Mutating a nanobody against ribosomal protein S15a

Our target was S15a, a protein of the 40S ribosomal subunit, from Phaeomonas parva.

Target sequence: MVRMSTLADALKTISNAEKRGKRQVVVRPCSKVIIKFLQYMQKNGYIGEFTVVDDHRAGKIVVELTGRINKCGIISPRFDASVADMEKWTNSLLPSRQFGHVMLTTTFGIMDHHEARRRKTGGKIIGFFY

At the center of the site lay a strand and loop running from K71 to D80, with F128 on a nearby strand. Flanking them were the N-terminus and two helical stretches, one bearing K12, S15, N16 and K19, the other D85, K88, W89, S92 and L93.

Starting nanobody: QVQLQESGGGLVQAGGSLRLSCAASGRTSSLLWMGWFRQAPGKEREFVTAIVLSAGLTNYADSVKGRFTISRDNAKNTAYLQMNSLKPEDTAVYYCAGQSLDGSIEGGFPQYWGQGTQVTVSS

Here is the predicted structure of the unmutated complex.
């Protein structure tokens, strides 16, 4: 089934704002997947702080941009990725072994490929950033 | 930016086999995966299979596992779908599809679609 993804829209909005040199961007809607993606980007120094704002609808998120995002996006469909295949995925999606993050949904939640490897878990590929 | 041209559809009896091809042209170096979706009469378009072109990693819908095999020839920028043990419920228009990492995500994913080829499996 092919459906519009709110995560894809959020990441496009962030990417476009980063390319334009903006210091902040607003993304809609607020969702658990978008927040987790942003948390990993923030934790790894790709964005600054972000704030969830109640707009009496599905919410919005104000994101501080630092100019450190080279690229981000989603992968659709969400491919199954085993622990054994993880290196092939990172080689396909990221510019180098030491740079960037592949995001997955797993039975332990949403995480990057570094955490997935530590937990020895596979999952479904949702996107990347670097 | 990328154009996809599929071929190989047709009419086949149940239990038979058919091979689809999808040739990519244009800016194919940025293409991450190629694959197929299908749409049966009265149903929504559904994922069938895909292959990551650089790594050969594959994904299959449960309904086709063991019967369908996707492959690629990177020198020809072409993906192939071998469909064996065909059933009447495999009857659909099959659409080649693809995603690139350097393209716009406007309009959703996958970004690139072929025009479709009819596969009909008779009892």
């Amino acid at each position: 089934m092919v459906r519009m993804s709110t995560l894809a829209d959020a990441l496009k909005t962030i990417s476009n704002a980063e390319k334009r040199g903006k210091r902040q961007v607003v993304v809609r809607p607020c969702s658990k997947v978008i927040i987790k993606f942003l948390q990993y980007m923030q934790k790894n120094g790709y964005i600054g702080e972000f704030t969830v704002v109640d707009d009496h609808r599905a919410g919005k998120i104000v994101v501080e941009l630092t100019g450190r995002i080279n690229k981000c996006g989603i992968i659709s469909p969400r491919f199954d990725a085993s622990v054994a295949d993880m290196e092939k995925w990172t080689n396909s999606l990221l510019p180098s072994r030491q740079f960037g993050h592949v995001m997955l949904t797993t039975t332990f939640g949403i995480m990057d490929h570094h955490e997935a490897r530590r937990r020895k878990t596979g999952g479904k590929i949702i996107g990347f950033f670097y | 930016q990328v154009q996809l041209q599929e071929s190989g559809g047709g009419l086949v009896q149940a239990g038979g086999s058919l091979r689809l091809s999808c040739a990519a042209s244009g800016r194919t170096s940025s293409l991450l995966w190629m694959g197929w979706f299908r749409q049966a009469p009265g149903k929504e378009r559904e994922f069938v299979t895909a292959i990551v072109l650089s790594a050969g990693l594959t994904n299959y819908a449960d309904s086709v596992k063991g019967r369908f095999t996707i492959s690629r020839d990177n020198a020809k920028n072409t993906a192939y779908l071998q469909m064996n043990s065909l059933k009447p419920e495999d009857t659909a228009v099959y659409y080649c599809a693809g995603q690139s990492l350097d393209g716009s995500i406007e309009g959703g994913f996958p970004q690139y679609w072929g025009q479709g080829t009819q596969v009909t499996v008779s009892s």

Residues are numbered sequentially along each chain, without an antibody numbering scheme. A script chose the mutations, and each candidate was built on and compared with the incumbent, the best design up to that point. Every structure and outcome here was computed, and none was confirmed by experiment.

1. The A50Y, D102F variant's predicted binding fell far below the incumbent's. In CDR2, A50 had rested against the target's F79, while D102 in CDR3 had only grazed the target's K71. The candidate could not be placed reliably, so we had no new contacts to inspect. A tyrosine may have been too large beside F79, but D102F could also have been responsible.

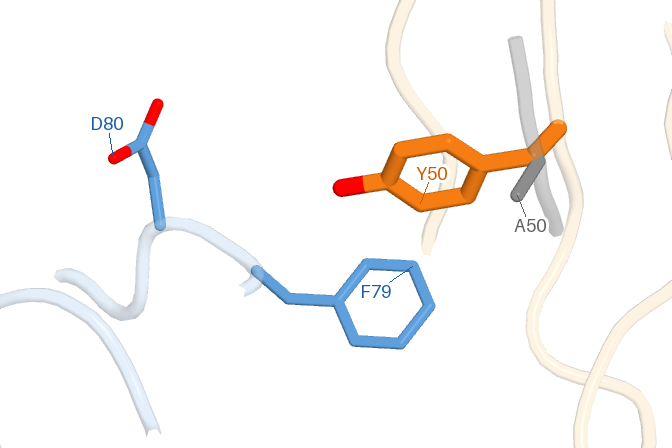
A50Y beside the target's F79 and D80, with the old side chain gray, the new one orange and target residues blue, as in all close-ups. Throughout, dashed lines are the polar contacts of just the one model drawn; the text follows the consensus of the predictions, so the two can differ.

2. The predicted outcome of L32F, S54H and L101I for engagement of the target was a loss. In CDR1, F32 kept leucine's contacts with the target's I75 and L93 and added W89 and S92, while I101 in CDR3 also reached L93. However, CDR2's position 54 lost its hydrogen bond to the target's S92, and the binder's Q99 lost one to the I74 backbone. The extra packing apparently did not make up for them.

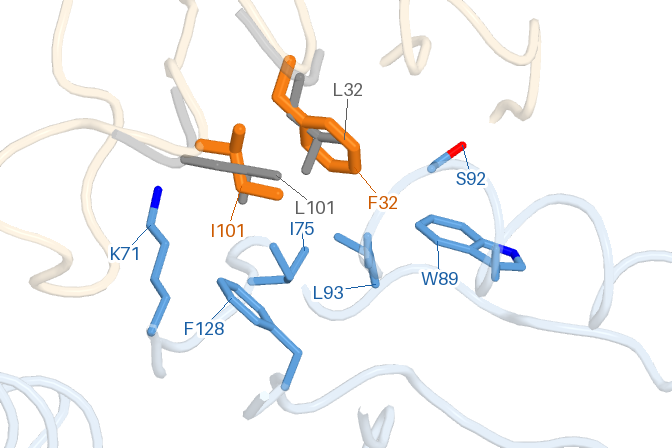
L101I and L32F with the target's K71, I75, W89, S92, L93 and F128.

3. A50W, D102G and I105K, applied to this binder, yielded a far looser predicted complex. Again no trustworthy placement emerged. A bulky ring had once more replaced the alanine facing the target's F79, which suggested crowding. Yet position 102 had changed too, and a lysine at 105, where isoleucine had touched the target's K12, could have brought repulsion.

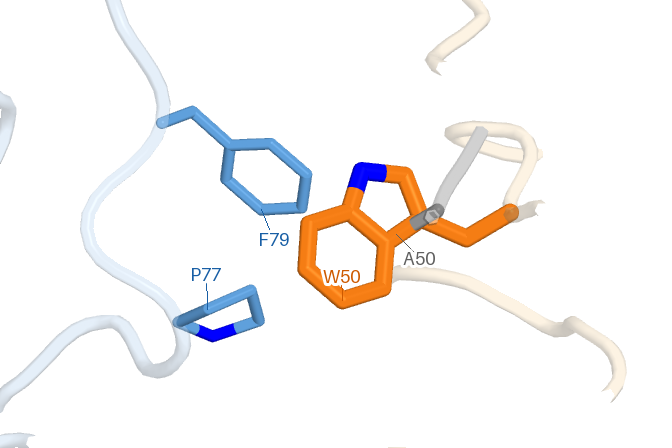
A50W near the target's P77 and F79.

4. The T58L, I105Q variant was expected to show stronger binding, and it became the incumbent. Position 58 in CDR2 made no lasting target contact before or after, and Q105 gave up isoleucine's contact with the target's K12. The framework's F47 did gain the target's F79, but the contacts at the mutated positions did not explain the improvement.

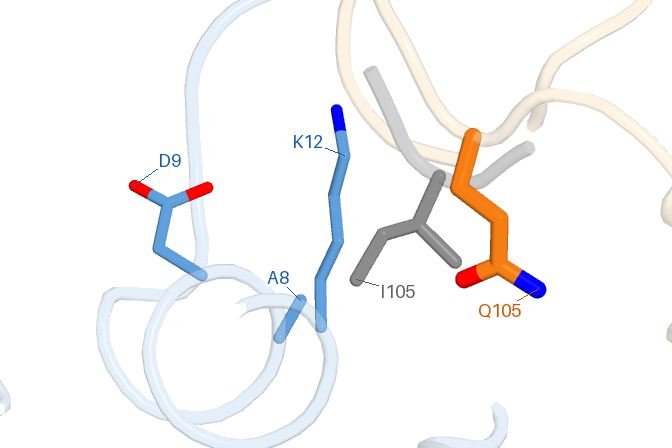
I105Q near the target's A8, D9 and K12.

5. For L32F, D102E and E106D, predicted binding was lower. D106 in CDR3 formed a salt bridge with the target's K12, but E102 still only brushed K71, and F32 traded leucine's firm hold on I75 and L93 for glancing contacts. The whole binder shifted, losing the S54 hydrogen bond to the target's S92 and bringing its own K65 near the target's K124. That displacement plausibly outweighed the salt bridge.

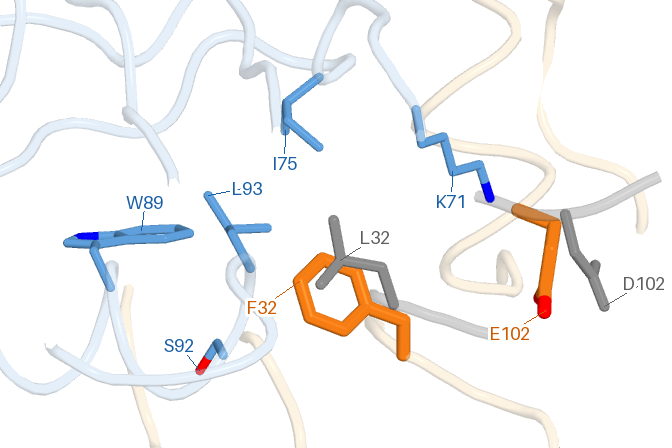
L32F and D102E with the target's K71, I75, W89, S92 and L93.

6. The L57N, G107V, G108V variant's modelled binding greatly underperformed the incumbent's. L57 in CDR2 had spanned the target's D85, K88 and W89, whereas asparagine kept only W89. In CDR3, V107 newly met the target's M4 and K12, and V108 made only light contacts. Reduced coverage of the helix could have hurt, as could losing the backbone freedom of the glycines.

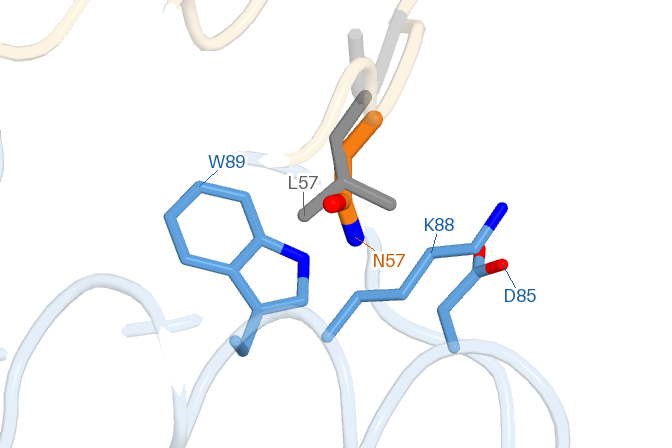
L57N facing the target's D85, K88 and W89.

7. The predicted outcome of A55P and F109D was a large loss. In CDR3, F109 had lain against the target's A8, I74 and S76, and aspartate kept only S76, with a hydrogen bond. P55 in CDR2 settled against the target's K88, while neighboring S54 now bonded to S92 through its backbone instead of its side chain. Putting a charge on a partly hydrophobic patch was a likely cost, though the proline may have contributed.

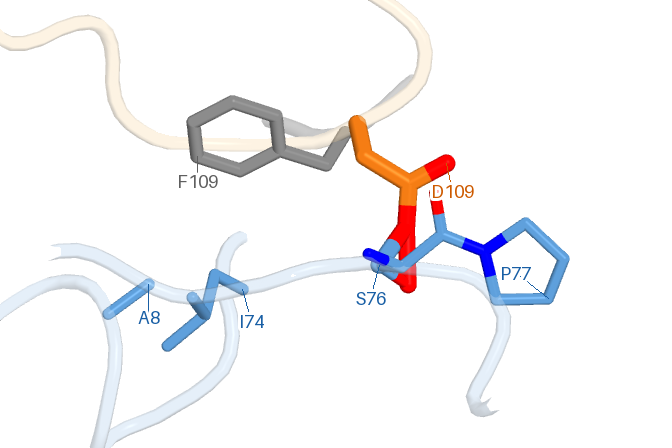
F109D with the target's A8, I74, S76 and P77.

8. D102E, F109P and P110E, all in CDR3, yielded a tighter predicted binder, which took over as incumbent. The longer E102 turned a marginal contact with the target's K71 into a salt bridge. P109 sat against the target's G73 and F128, a different patch from phenylalanine's, and the binder's Q111 gained a hydrogen bond to the S76 backbone. Position 110 stayed clear of the target. The loop seemed to have found a better seat, though no single mutation could take the credit.

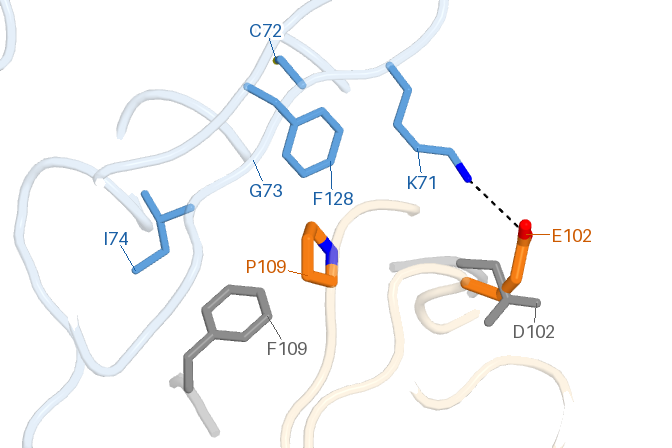
F109P and D102E with the target's K71 to I74 and F128, the old binder laid onto the new pose.

9. The L32T, S54T, N59Q variant was expected to bind more weakly than the incumbent. Q59 in CDR2 preserved asparagine's contact with the target's F79 and its hydrogen bond to the D80 backbone. But the smaller, polar T32 let go of the target's I75 and only skimmed L93, and T54 lost the hydrogen bond to S92. The threonines were therefore the likelier culprits.

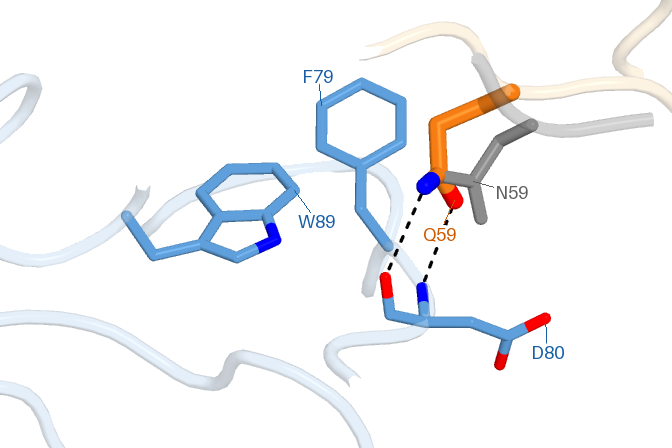
N59Q beside the target's F79, D80 and W89.

10. For S104G, Q105E and E106D, predicted binding was higher, and all were carried into a new incumbent. In CDR3, E106 had hovered near the target's N16 and K19. The shorter D106 nestled against K12 and S15, hydrogen bonding to S15 and, through its backbone, to K19. Position 105 surrendered its own backbone bond to K19, and 104 remained out of contact. E106D had also appeared in the unsuccessful fifth candidate, so its value probably depended on its surroundings.

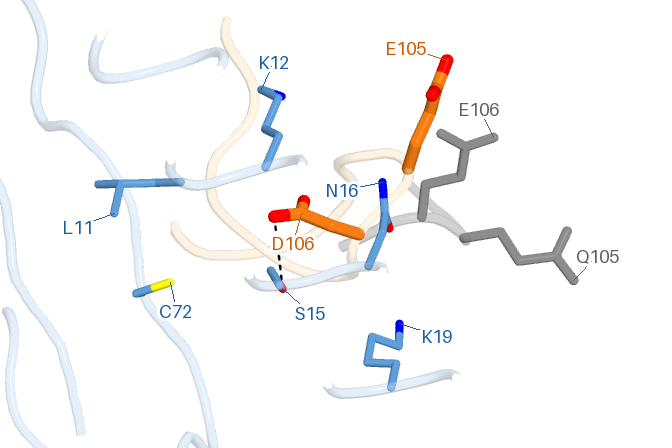
E106D and Q105E with the target's K12, S15, N16 and K19.

11. The G107A, G108V, P109T variant's computed binding underperformed the incumbent's. A107 reached the target's S15, V108 reached A8 and K12, and T109 exchanged proline's contacts with G73 and F128 for a hydrogen bond to the I74 backbone. Meanwhile the binder's D106 lost S15 altogether. The added side chains may have disturbed a loop shape that glycine and proline had supported.

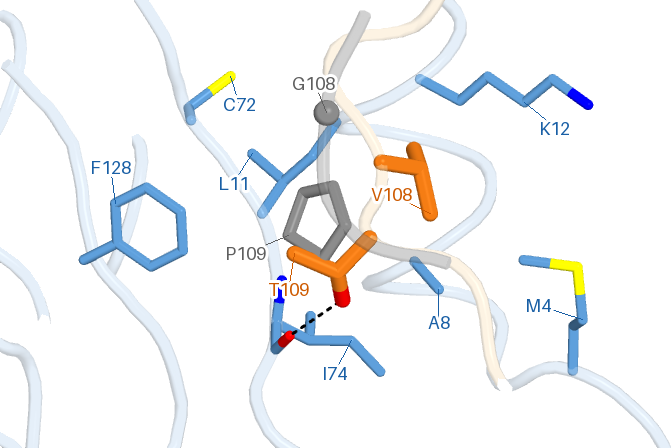
P109T and G108V with the target's A8, K12, I74 and F128.

12. The modelled outcome of L57E, N59H and L101Q was a loss. E57 gave up the target's K88 and W89 and sat close to D85, a like charge. H59 stayed on the target's F79. Q101 kept L93 and F128 but swapped a hydrogen bond to K71 for one to the L93 backbone. The binder's L32 and S54 also lost interactions, so repulsion from D85 was only one plausible cause.

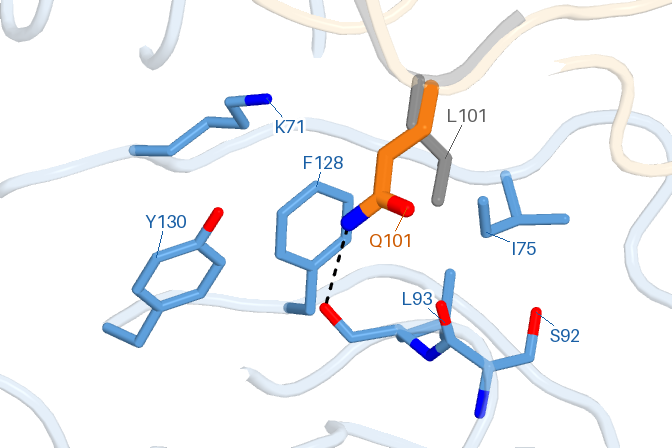
L101Q with the target's K71, L93 and F128.

13. V52M and P109S yielded a much looser predicted binder. In CDR2, M52 touched the target's W89 just as valine had. S109 left the target's G73 and F128 and merely grazed I74. Elsewhere in CDR3, Q99 slipped off the target's I75, L101 slipped off L93, and D106 lost its hydrogen bond to S15. This hinted that proline had been organizing the whole loop.

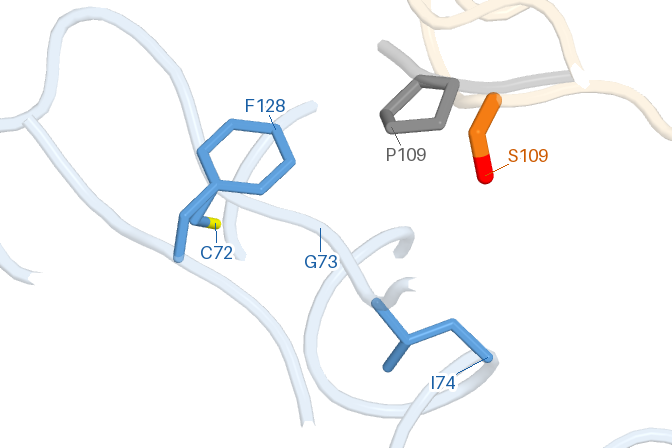
P109S with the target's C72, G73, I74 and F128.

14. The D106E, P109S variant was expected to show weaker binding than the incumbent. The longer E106 lost aspartate's hydrogen bonds to the target's S15 and K19 and kept just a trace of contact with K12. S109 again abandoned G73 and F128, and the binder's Q99 and L101 lost the same contacts as in the previous candidate. That repetition pointed toward the shared P109S.

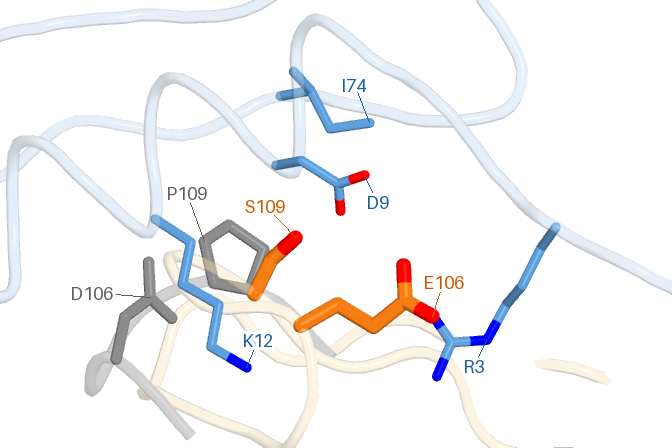
D106E and P109S with the target's R3, D9, K12 and I74, the old binder laid onto the new pose.

15. For L57I and Q111I, predicted binding was about steady, and the incumbent stayed. I57 covered the target's D85, K88 and W89 as leucine had, consistent with a place for either aliphatic side chain. I111 lost the hydrogen bond to the target's S76 backbone, and the binder's L101 lost F128, with no evident net penalty.

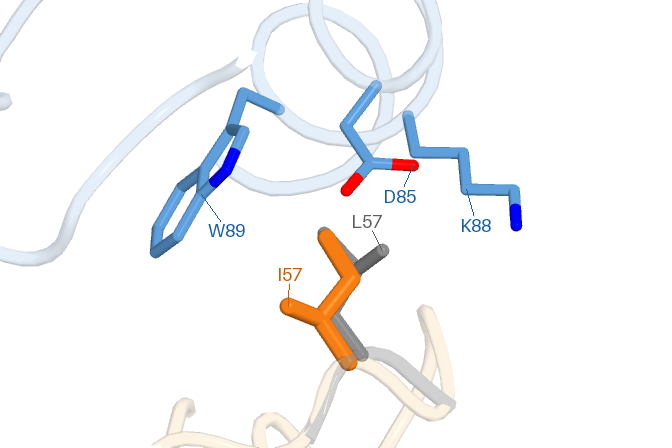
L57I against the target's D85, K88 and W89.

16. The G108M, P109L variant's predicted binding fell short of the incumbent's. M108 gained the target's K12, and L109 retained G73 and F128. Even so, the binder's Q99, L101 and D106 lost the same interactions as in the thirteenth candidate. Covering that patch was evidently not enough, perhaps because proline's rigidity or glycine's flexibility also mattered.

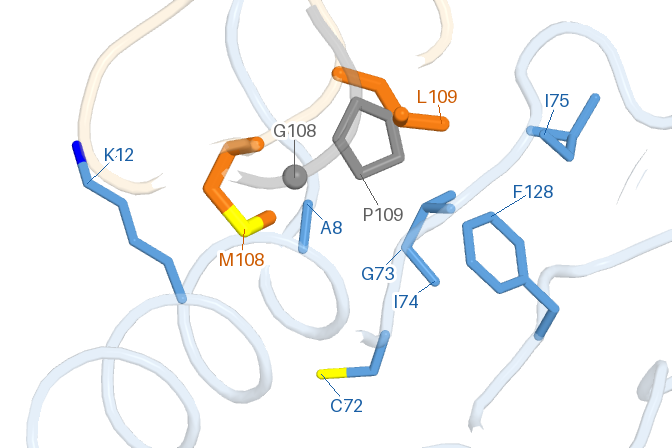
P109L and G108M with the target's K12, G73 and F128.

17. The predicted outcome of L57D and Q99E was a loss. D57 made a salt bridge with the target's K88, but lay near the acidic D85 and lost W89. E99 kept the target's I75 and a hydrogen bond to the S76 backbone, but lost the one to I74. Unlike glutamine's amide, a carboxylate cannot donate to a backbone carbonyl, which may explain that. The binder's L101 also lost K71 and F128.

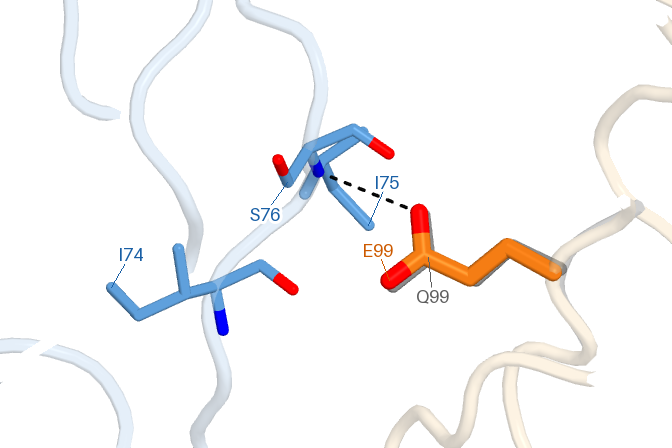
Q99E beside the target's I74, I75 and S76.

The best design overall was thus the tenth candidate, carrying T58L, D102E, S104G, I105E, E106D, F109P and P110E relative to the start. Its predicted binding was far better than the original's, with a confidently modelled interface.

Final nanobody: QVQLQESGGGLVQAGGSLRLSCAASGRTSSLLWMGWFRQAPGKEREFVTAIVLSAGLLNYADSVKGRFTISRDNAKNTAYLQMNSLKPEDTAVYYCAGQSLEGGEDGGPEQYWGQGTQVTVSS

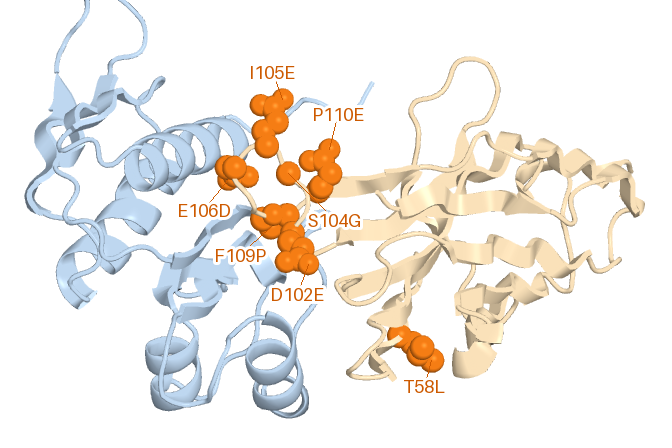
The final complex, with the target pale blue, the binder pale orange and side chains that differ from the start as orange spheres.

So what did this target want? The predictions favored a hydrophobic core, with binder L32 on the target's I75 and L93, L101 on L93 and F128, V52 on W89, and W33, F47 and a small A50 around F79. At binder position 57, leucine or isoleucine suited the target's D85, K88 and W89. They also favored well-placed hydrogen bonds from the binder's W33 and Q99 to the target's backbone around S76, from S54 to S92, and from a short D106 to S15 and K19. In CDR3, they preferred glycines at 107 and 108, followed by a proline against the target's G73 and F128.

The predictions disfavored large aromatics at binder position 50, phenylalanine or threonine at 32, polar or acidic residues at 57, and replacing S54 or P109. Since mutations always came in groups, these remained inferences, but extra contacts repeatedly failed to pay when existing ones were lost.